Student: This site mixes greasy isoleucines with polar asparagines along beta strands and loops. How can a binder cover the greasy parts without stranding polar groups that give up their water?

The target, a polymer-forming cytoskeletal family protein from Bacteriovoracales, is MAEYIEIKQQEFSFFGKGSSITGKFNLRGTTRLSSSVEGELTMTDSSDLTIETEGQFLGTINCHNVEIHGRFSGKINATGKVTIFPSAFVKGELIARSINIGPGASVNINGHTLEK

The starting minibinder is SSSLSPWETFIFDEEKRKKYDKKLIVVGPLKDKNGKVIKRLFLKIDADDGSLTFISDGDIPFNLQVKYLPDGTQIVRVRVKLLN

Predicted complex (target, then binder):
């Protein structure tokens, strides 16, 4: 019997390479940034947010979990975990329940860890 | 005016990562006026992948810098902000 992977209706955002976008974004569903984004980004659910290796963000992010492979400068308000990968450059202010930093990442932050 | 602890420097080469693997390291306990410890910032290193995790048992602000030497040694500098 063949194994089928049921693809349910998914909310998804992808900011592709070569773009430069400024604004306020209220997003749902898995979101990946491979472009240069500036402004305020709010995840209105608990879906994963990823700044990919070629992505960069300047400004404020409000989210649950975020993975950072690219560049971030500004403020992150996370209600969950911030994961900073080896390729990342991160500076500014990070608020999270936990902050995980992979080997090789360049990190210079004012951090604030939340209870539990 | 902000009150800051002195910078603490943690150096993790391969031997140190193995020694402290998955153990919680207390980074400067935050104390009230009476000397009672009210919050702690923890640092945990995973020797398998070299990742660092910062967690706490309360709201505790800190400054953090992480740098890597060419041989893979991790230099972690952290400073706890003391609240008035």
């Amino acid at each position: 019997m063949a194994e089928y992977i049921e693809i349910k209706q998914q909310e998804f955002s992808f900011f592709g390479k070569g773009s430069s976008i400024t604004g306020k974004f209220n997003l749902r569903g898995t979101t990946r940034l491979s472009s240069s984004v500036e402004g305020e980004l709010t995840m209105t659910d608990s879906s994963d947010l990823t700044i990919e290796t070629e992505g960069q963000f300047l400004g404020t992010i409000n989210c649950h979990n975020v993975e950072i492979h690219g560049r971030f400068s500004g403020k992150i308000n996370a209600t969950g975990k911030v994961t900073i990968f080896p390729s990342a450059f991160v500076k500014g202010e990070l608020i999270a329940r936990s902050i995980n930093i992979g080997p090789g990442a360049s990190v210079n932050i004012n951090g604030h860890t939340l209870e539990k | 005016s902000s009150s800051l602890s002195p910078w603490e420097t943690f150096i993790f080469d391969e031997e140190k990562r193995k020694k402290y693997d998955k153990k919680l390291i207390v980074v400067g306990p935050l104390k009230d006026k009476n000397g009672k410890v009210i919050k702690r910032l923890f640092l945990k290193i995973d020797a398998d992948d070299g990742s660092l995790t910062f967690i706490s048992d309360g709201d505790i602000p800190f400054n953090l810098q992480v740098k890597y030497l060419p041989d893979g040694t991790q230099i972690v500098r952290v400073r706890v902000k003391l609240l008035n």

Tutor: Every structure and outcome here is computed by modelling rather than measured. Each design is compared with the parent sequence, the best so far. Initially that is the starting binder, which the model cannot place reliably on the target.

Student: Is there any binding benefit from changing the binder's phenylalanine 62 to glycine?

Tutor: None; it's a predicted liability. Neither version docks convincingly, so contacts can't explain why. Glycine generally makes strands floppier, which may contribute.

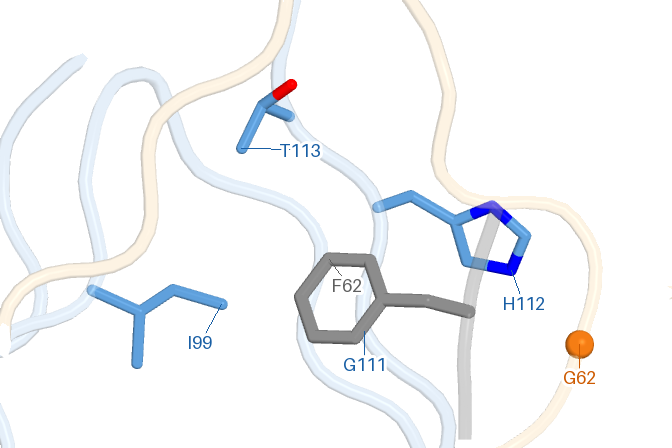
Phenylalanine 62 to glycine near target Gly111, His112 and Thr113, with the old side chain gray, the new orange and target residues blue. Each close-up shows one of several predicted models, with close polar atoms joined by dashes; the text counts only contacts that most of the models share.

Student: Give me a call on phenylalanine 54 to tryptophan with valine 66 to phenylalanine: keep, cut or indifferent?

Tutor: Indifferent; predicted binding is flat. Contacts do emerge: Trp54 and Phe66 form backbone hydrogen bonds with target Ile99 and Val107, respectively, and both rest against target Ile101. Still, the parent sequence stays.

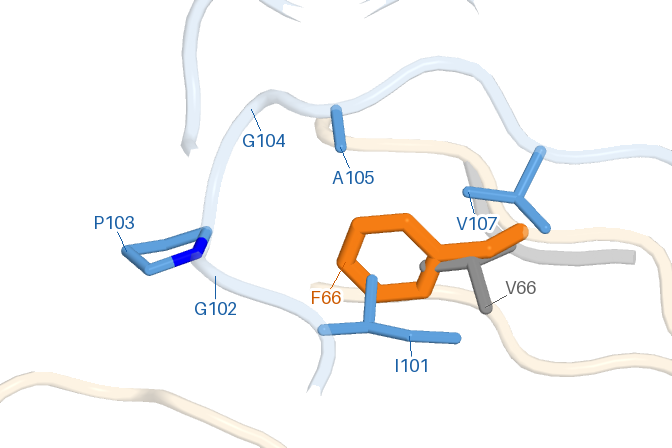
Valine 66 to phenylalanine near target Ile101, Pro103, Ala105 and Val107.

Student: Does glycine 50 to valine with leucine 52 to isoleucine strengthen the binder's hold?

Tutor: No, predicted binding stays roughly where it was. Both put branched side chains that usually suit strands into strand 4, but the binder's placement remains uncertain.

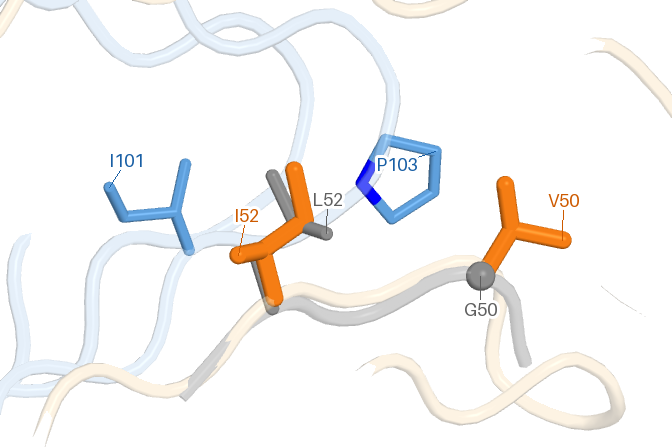
Glycine 50 to valine and leucine 52 to isoleucine near target Ile101 and Pro103.

Student: My colleague thinks lysine 81 to phenylalanine binds more poorly than the parent sequence. Is that true?

Tutor: No, predicted binding is comparable. This loop position trades a charge for an aromatic ring, with no dependable docking either way.

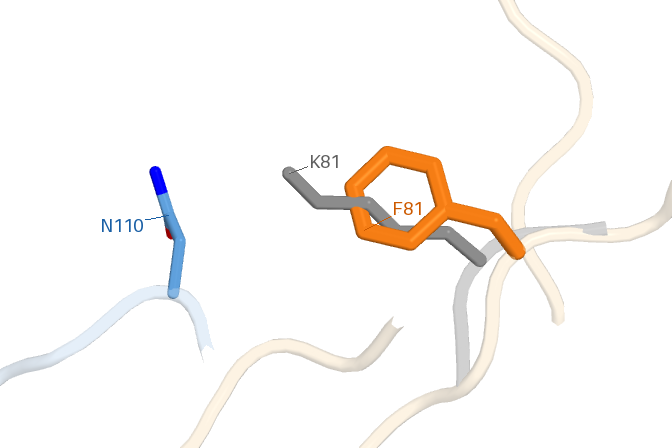
Lysine 81 to phenylalanine near target Asn110.

Student: Say whether isoleucine 55 to tyrosine raises binding.

Tutor: It does, in the prediction. The binder now settles into a defined position, with Tyr55 in strand 4 against target Ser98. A broad ring with a polar tip plausibly suits that small polar neighbour better than isoleucine does. This becomes the parent sequence.

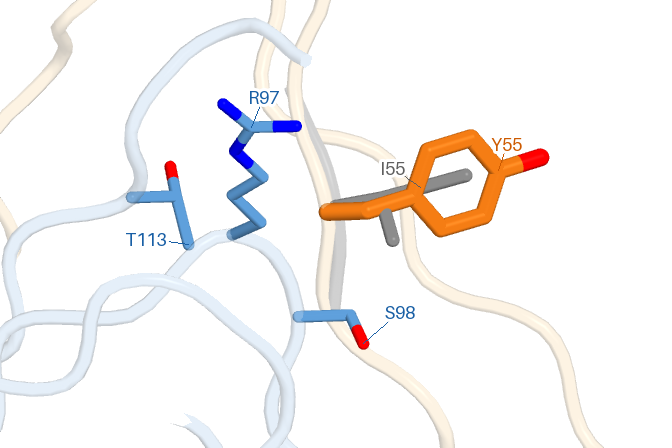
Isoleucine 55 to tyrosine near target Arg97, Ser98 and Thr113.

Student: Judge phenylalanine 54 to threonine with glycine 58 to histidine: does binding drop?

Tutor: Yes, predicted binding drops. Thr54 keeps the backbone hydrogen bond to target Ile99 but loses the ring's contact with target Ile101. Loop residue 58 only grazes the target in either form. Binder Ser56 and Ile60 also lose hydrogen bonds to target Thr113. Lost hydrophobic cover may matter, but either substitution could be responsible.

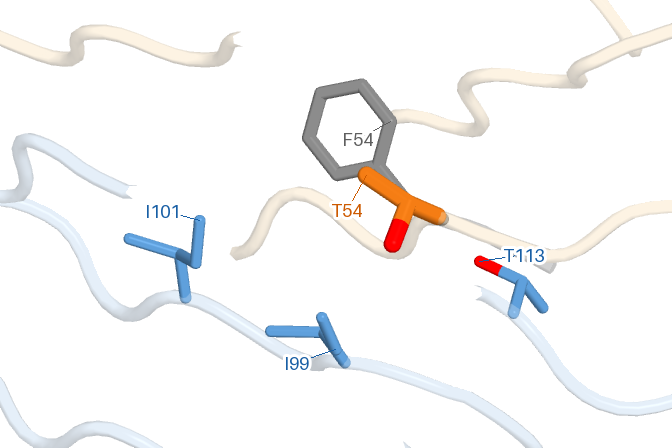
Phenylalanine 54 to threonine near target Ile99, Ile101 and Thr113.

Student: Any benefit from phenylalanine 62 to serine?

Tutor: None; it's a large predicted liability. Phe62, in strand 5, hydrogen-bonds to the backbone of target Gly111 and lies across Gly111, His112 and Thr113. With serine, reliable docking disappears. Glycine has no side chain, so it probably leaves room that a ring can fill and serine cannot.

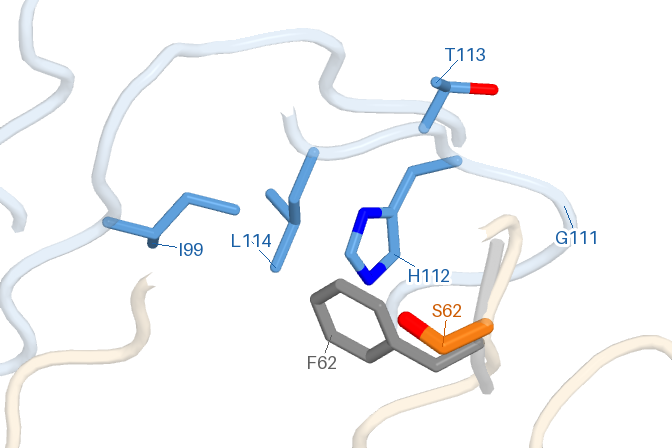
Phenylalanine 62 to serine near target Gly111, His112 and Thr113.

Student: Keep, cut or indifferent on aspartate 59 to tyrosine with valine 66 to phenylalanine?

Tutor: Indifferent; modelled binding is flat. In its loop, Tyr59 retains aspartate's hydrogen bond to target His112 and also reaches target Leu114. Phe66 adds target Ala105 to valine's contacts, while binder Gln65 leaves target Asn108. The extra bulk brings no net gain.

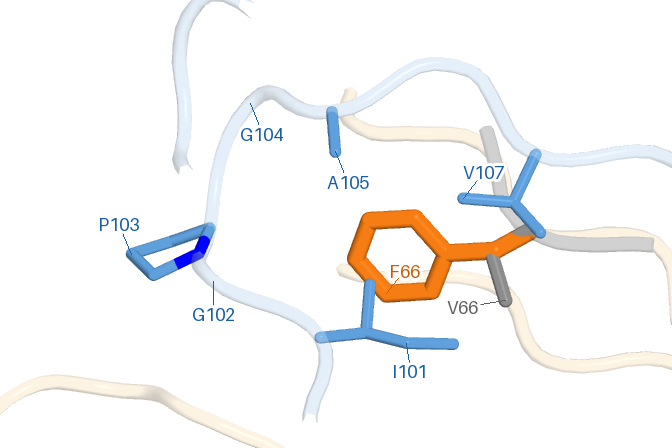
Valine 66 to phenylalanine near target Ile101, Ala105 and Val107.

Student: Does proline 29 to glutamate with proline 61 to lysine strengthen the hold?

Tutor: Yes, predicted binding strengthens greatly. Pro61 in strand 5 only brushes target Gly111 and His112, whereas Lys61 lies against His112, and binder Asp59 now meets target Leu114. Position 29, in strand 2, has no lasting target contact before or after. Proline lacks a backbone amide hydrogen and disrupts strands, so either replacement might steady the sheet. Both enter the parent sequence, and the credit can't be divided.

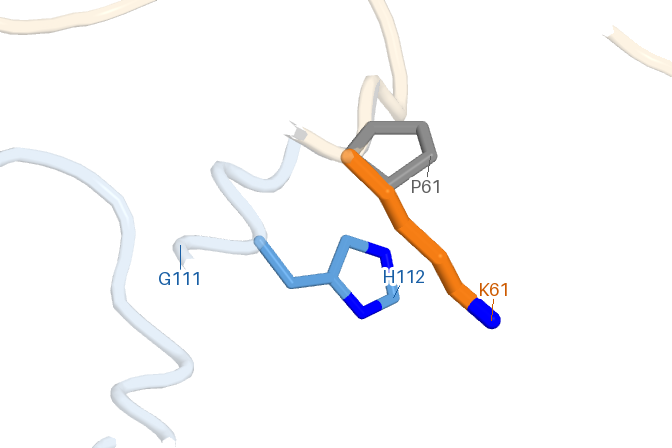
Proline 61 to lysine near target Gly111 and His112.

Student: My colleague expects poorer binding from aspartate 57 to phenylalanine with leucine 64 to alanine. Do you agree?

Tutor: Yes, predicted binding is far weaker. Ala64 in strand 5 keeps the backbone hydrogen bond to target Ile109 but loses leucine's packing against it. Loop residue 57 merely skims target Glu115 in both forms. Uncovering the isoleucine is a plausible cause, though an exposed Phe57 could also hurt.

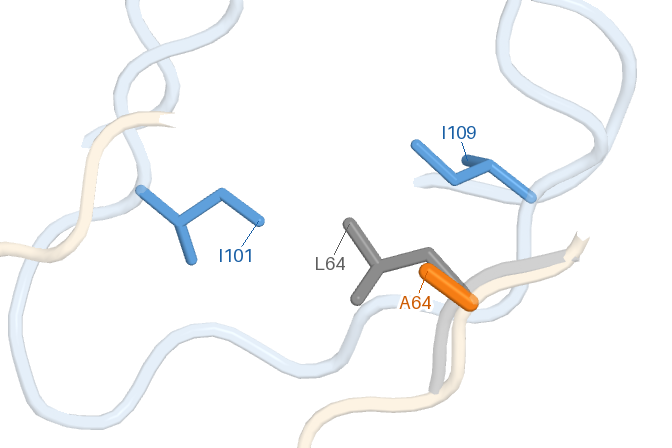
Leucine 64 to alanine near target Ile101 and Ile109.

Student: Say whether asparagine 34 to aspartate with leucine 52 to proline raises binding.

Tutor: It doesn't; it lowers predicted binding sharply. Loop residue 34 makes no persistent target contact either way. Pro52 retains a backbone hydrogen bond to target Ile101 and even adds contacts with Ile101 and Asn100, so contacts don't explain the loss. Proline may strain strand 4, but its effect isn't isolated.

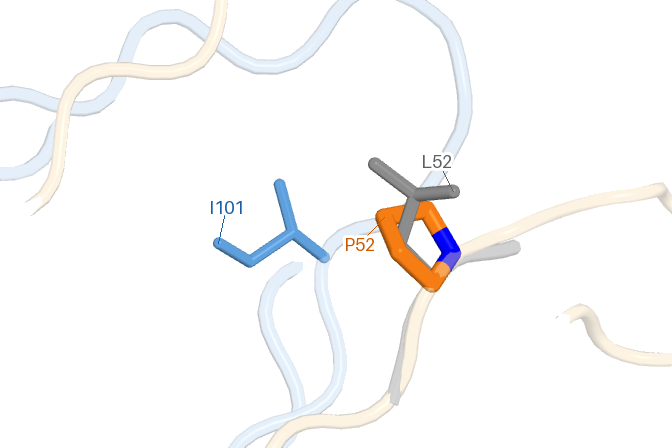
Leucine 52 to proline near target Ile101.

Student: Judge aspartate 59 to valine with tyrosine 68 to valine: does binding drop?

Tutor: Yes, it drops in the model. Residue 59 shifts from target Leu114 to His112. In strand 5, Tyr68 covers target Pro103 and Gly104, while Val68 touches only Gly104. Both replacements remove polar groups, which might be costly here, though neither can be blamed individually.

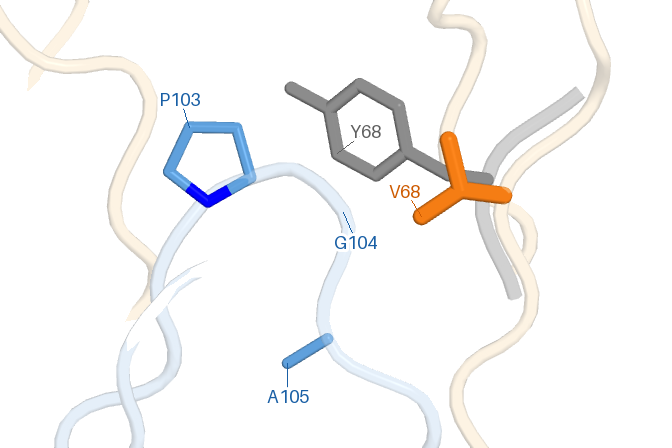
Tyrosine 68 to valine near target Pro103, Gly104 and Ala105.

Student: Any benefit from lysine 61 to arginine?

Tutor: No predicted benefit, no harm. Both lie against target His112, and their long, positively charged side chains seem interchangeable here. Lysine stays.

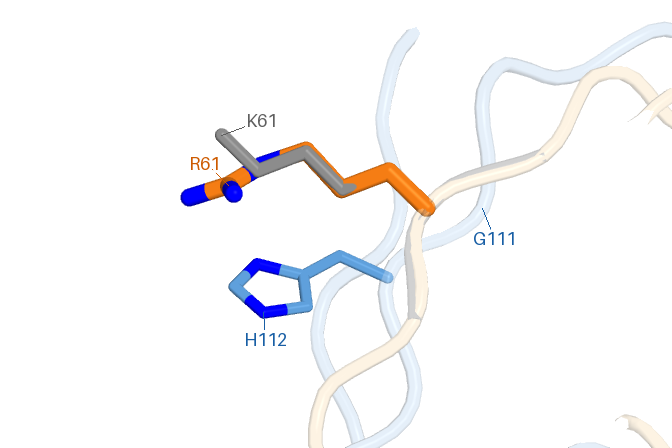
Lysine 61 to arginine near target Gly111 and His112.

Student: Your call on phenylalanine 62 to lysine?

Tutor: Cut; predicted binding worsens greatly. The ring's packing against target Gly111 and Thr113 gives way to an unsettled complex. Since glycine and serine also fare badly, this position seems to need a broad hydrophobic face, which a long charged chain doesn't supply.

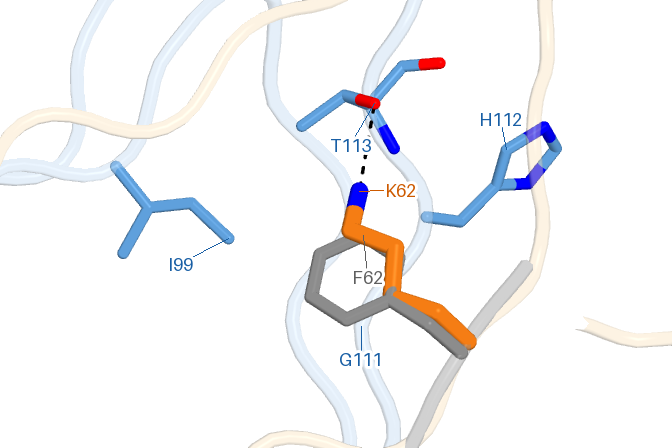
Phenylalanine 62 to lysine near target Gly111, His112 and Thr113.

Student: Does tyrosine 68 to threonine strengthen the hold?

Tutor: Yes, it strengthens predicted binding. Thr68 gives up target Pro103 but stays against Gly104 and gains a hydrogen bond to its backbone. Valine is similar in shape but has no hydroxyl, which suggests that a short polar group suits this loop, although the valine design also changes position 59. Thr68 joins the parent sequence.

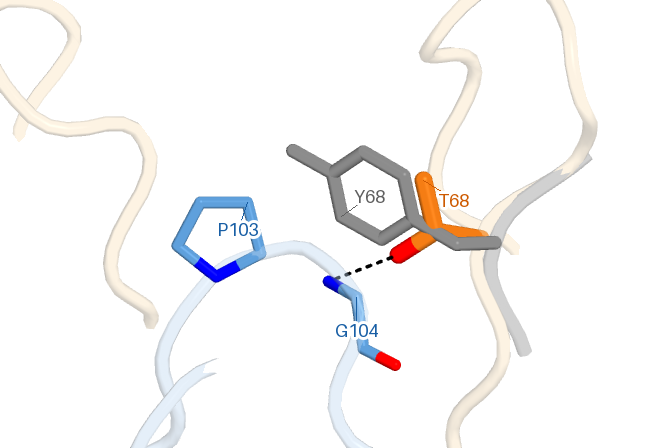
Tyrosine 68 to threonine near target Pro103 and Gly104.

Student: Is my colleague right that leucine 82 to lysine binds more poorly?

Tutor: No, predicted binding is comparable. Neither side chain engages the target steadily from this loop, so the new charge probably faces water.

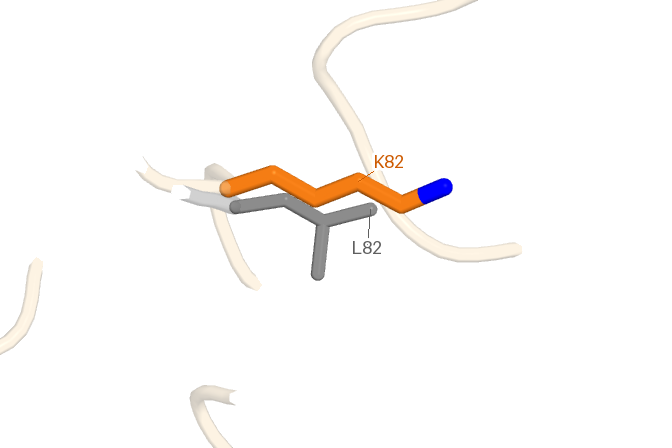
Leucine 82 to lysine, with no target residue close enough to draw.

Student: Say whether phenylalanine 10 to tyrosine raises binding.

Tutor: It doesn't; predicted binding is flat. This strand 1 position lies away from the interface, so the added hydroxyl has no target partner.

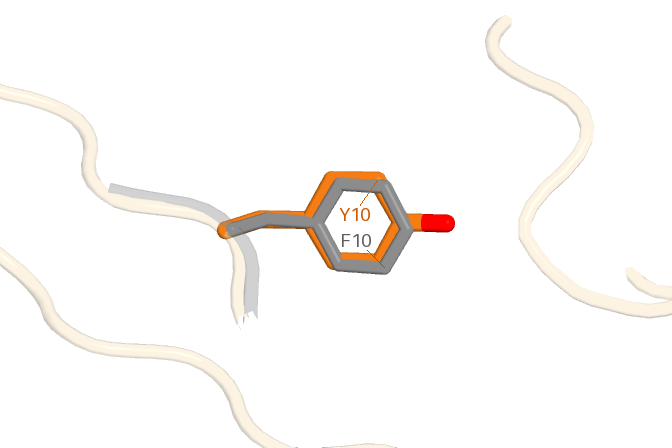
Phenylalanine 10 to tyrosine, with no target residue nearby.

Student: Judge aspartate 48 to glutamate: does binding drop?

Tutor: No, it holds steady in the prediction. The loop keeps its negative charge, and neither residue makes a lasting target contact.

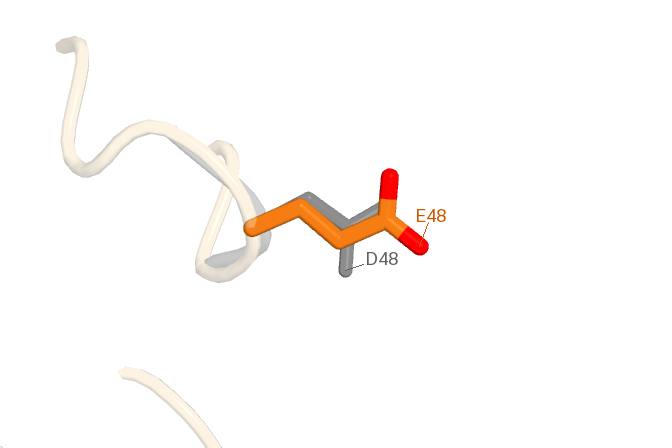
Aspartate 48 to glutamate, with no target residue nearby.

Student: Which design is best overall?

Tutor: The one combining isoleucine 55 to tyrosine, proline 29 to glutamate, proline 61 to lysine and tyrosine 68 to threonine. Its predicted binding far exceeds the starting binder's, and its interface is modelled with confidence.

Its sequence is SSSLSPWETFIFDEEKRKKYDKKLIVVGELKDKNGKVIKRLFLKIDADDGSLTFYSDGDIKFNLQVKTLPDGTQIVRVRVKLLN

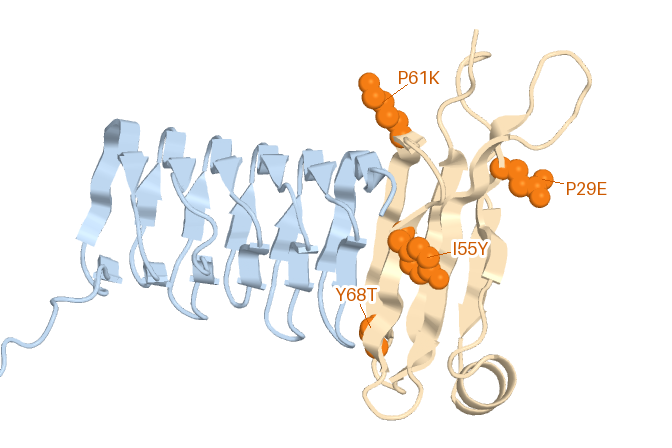
The final complex, with the target pale blue, the binder pale orange and side chains that differ from the start as orange spheres.

Student: So what does this target want from a binder?

Tutor: The predictions favor strands that pair with its backbone. In strand 4, binder Leu52 and Phe54 pair with target Ile101 and Ile99. In strand 5, Ile60, Phe62, Leu64 and Val66 pair with target Thr113, Gly111, Ile109 and Val107.

They also favor hydrophobic cover, most clearly Phe62 over target Gly111 to Thr113. Evidence for Phe54 against target Ile101 and Leu64 against target Ile109 comes from paired substitutions and is less certain. Around that core, they favor Tyr55 beside target Ser98, lysine or arginine at 61 beside target His112, and Thr68 bonding to the backbone of target Gly104. Binder Ser51, Thr53, Ser56 and Asn63 supply further hydrogen bonds to the target's polar residues.

The predictions argue against small or charged residues at 62 and, more tentatively, against shrinking 54 or 64 or placing proline in the pairing strands. Extra bulk at 66 shows no advantage.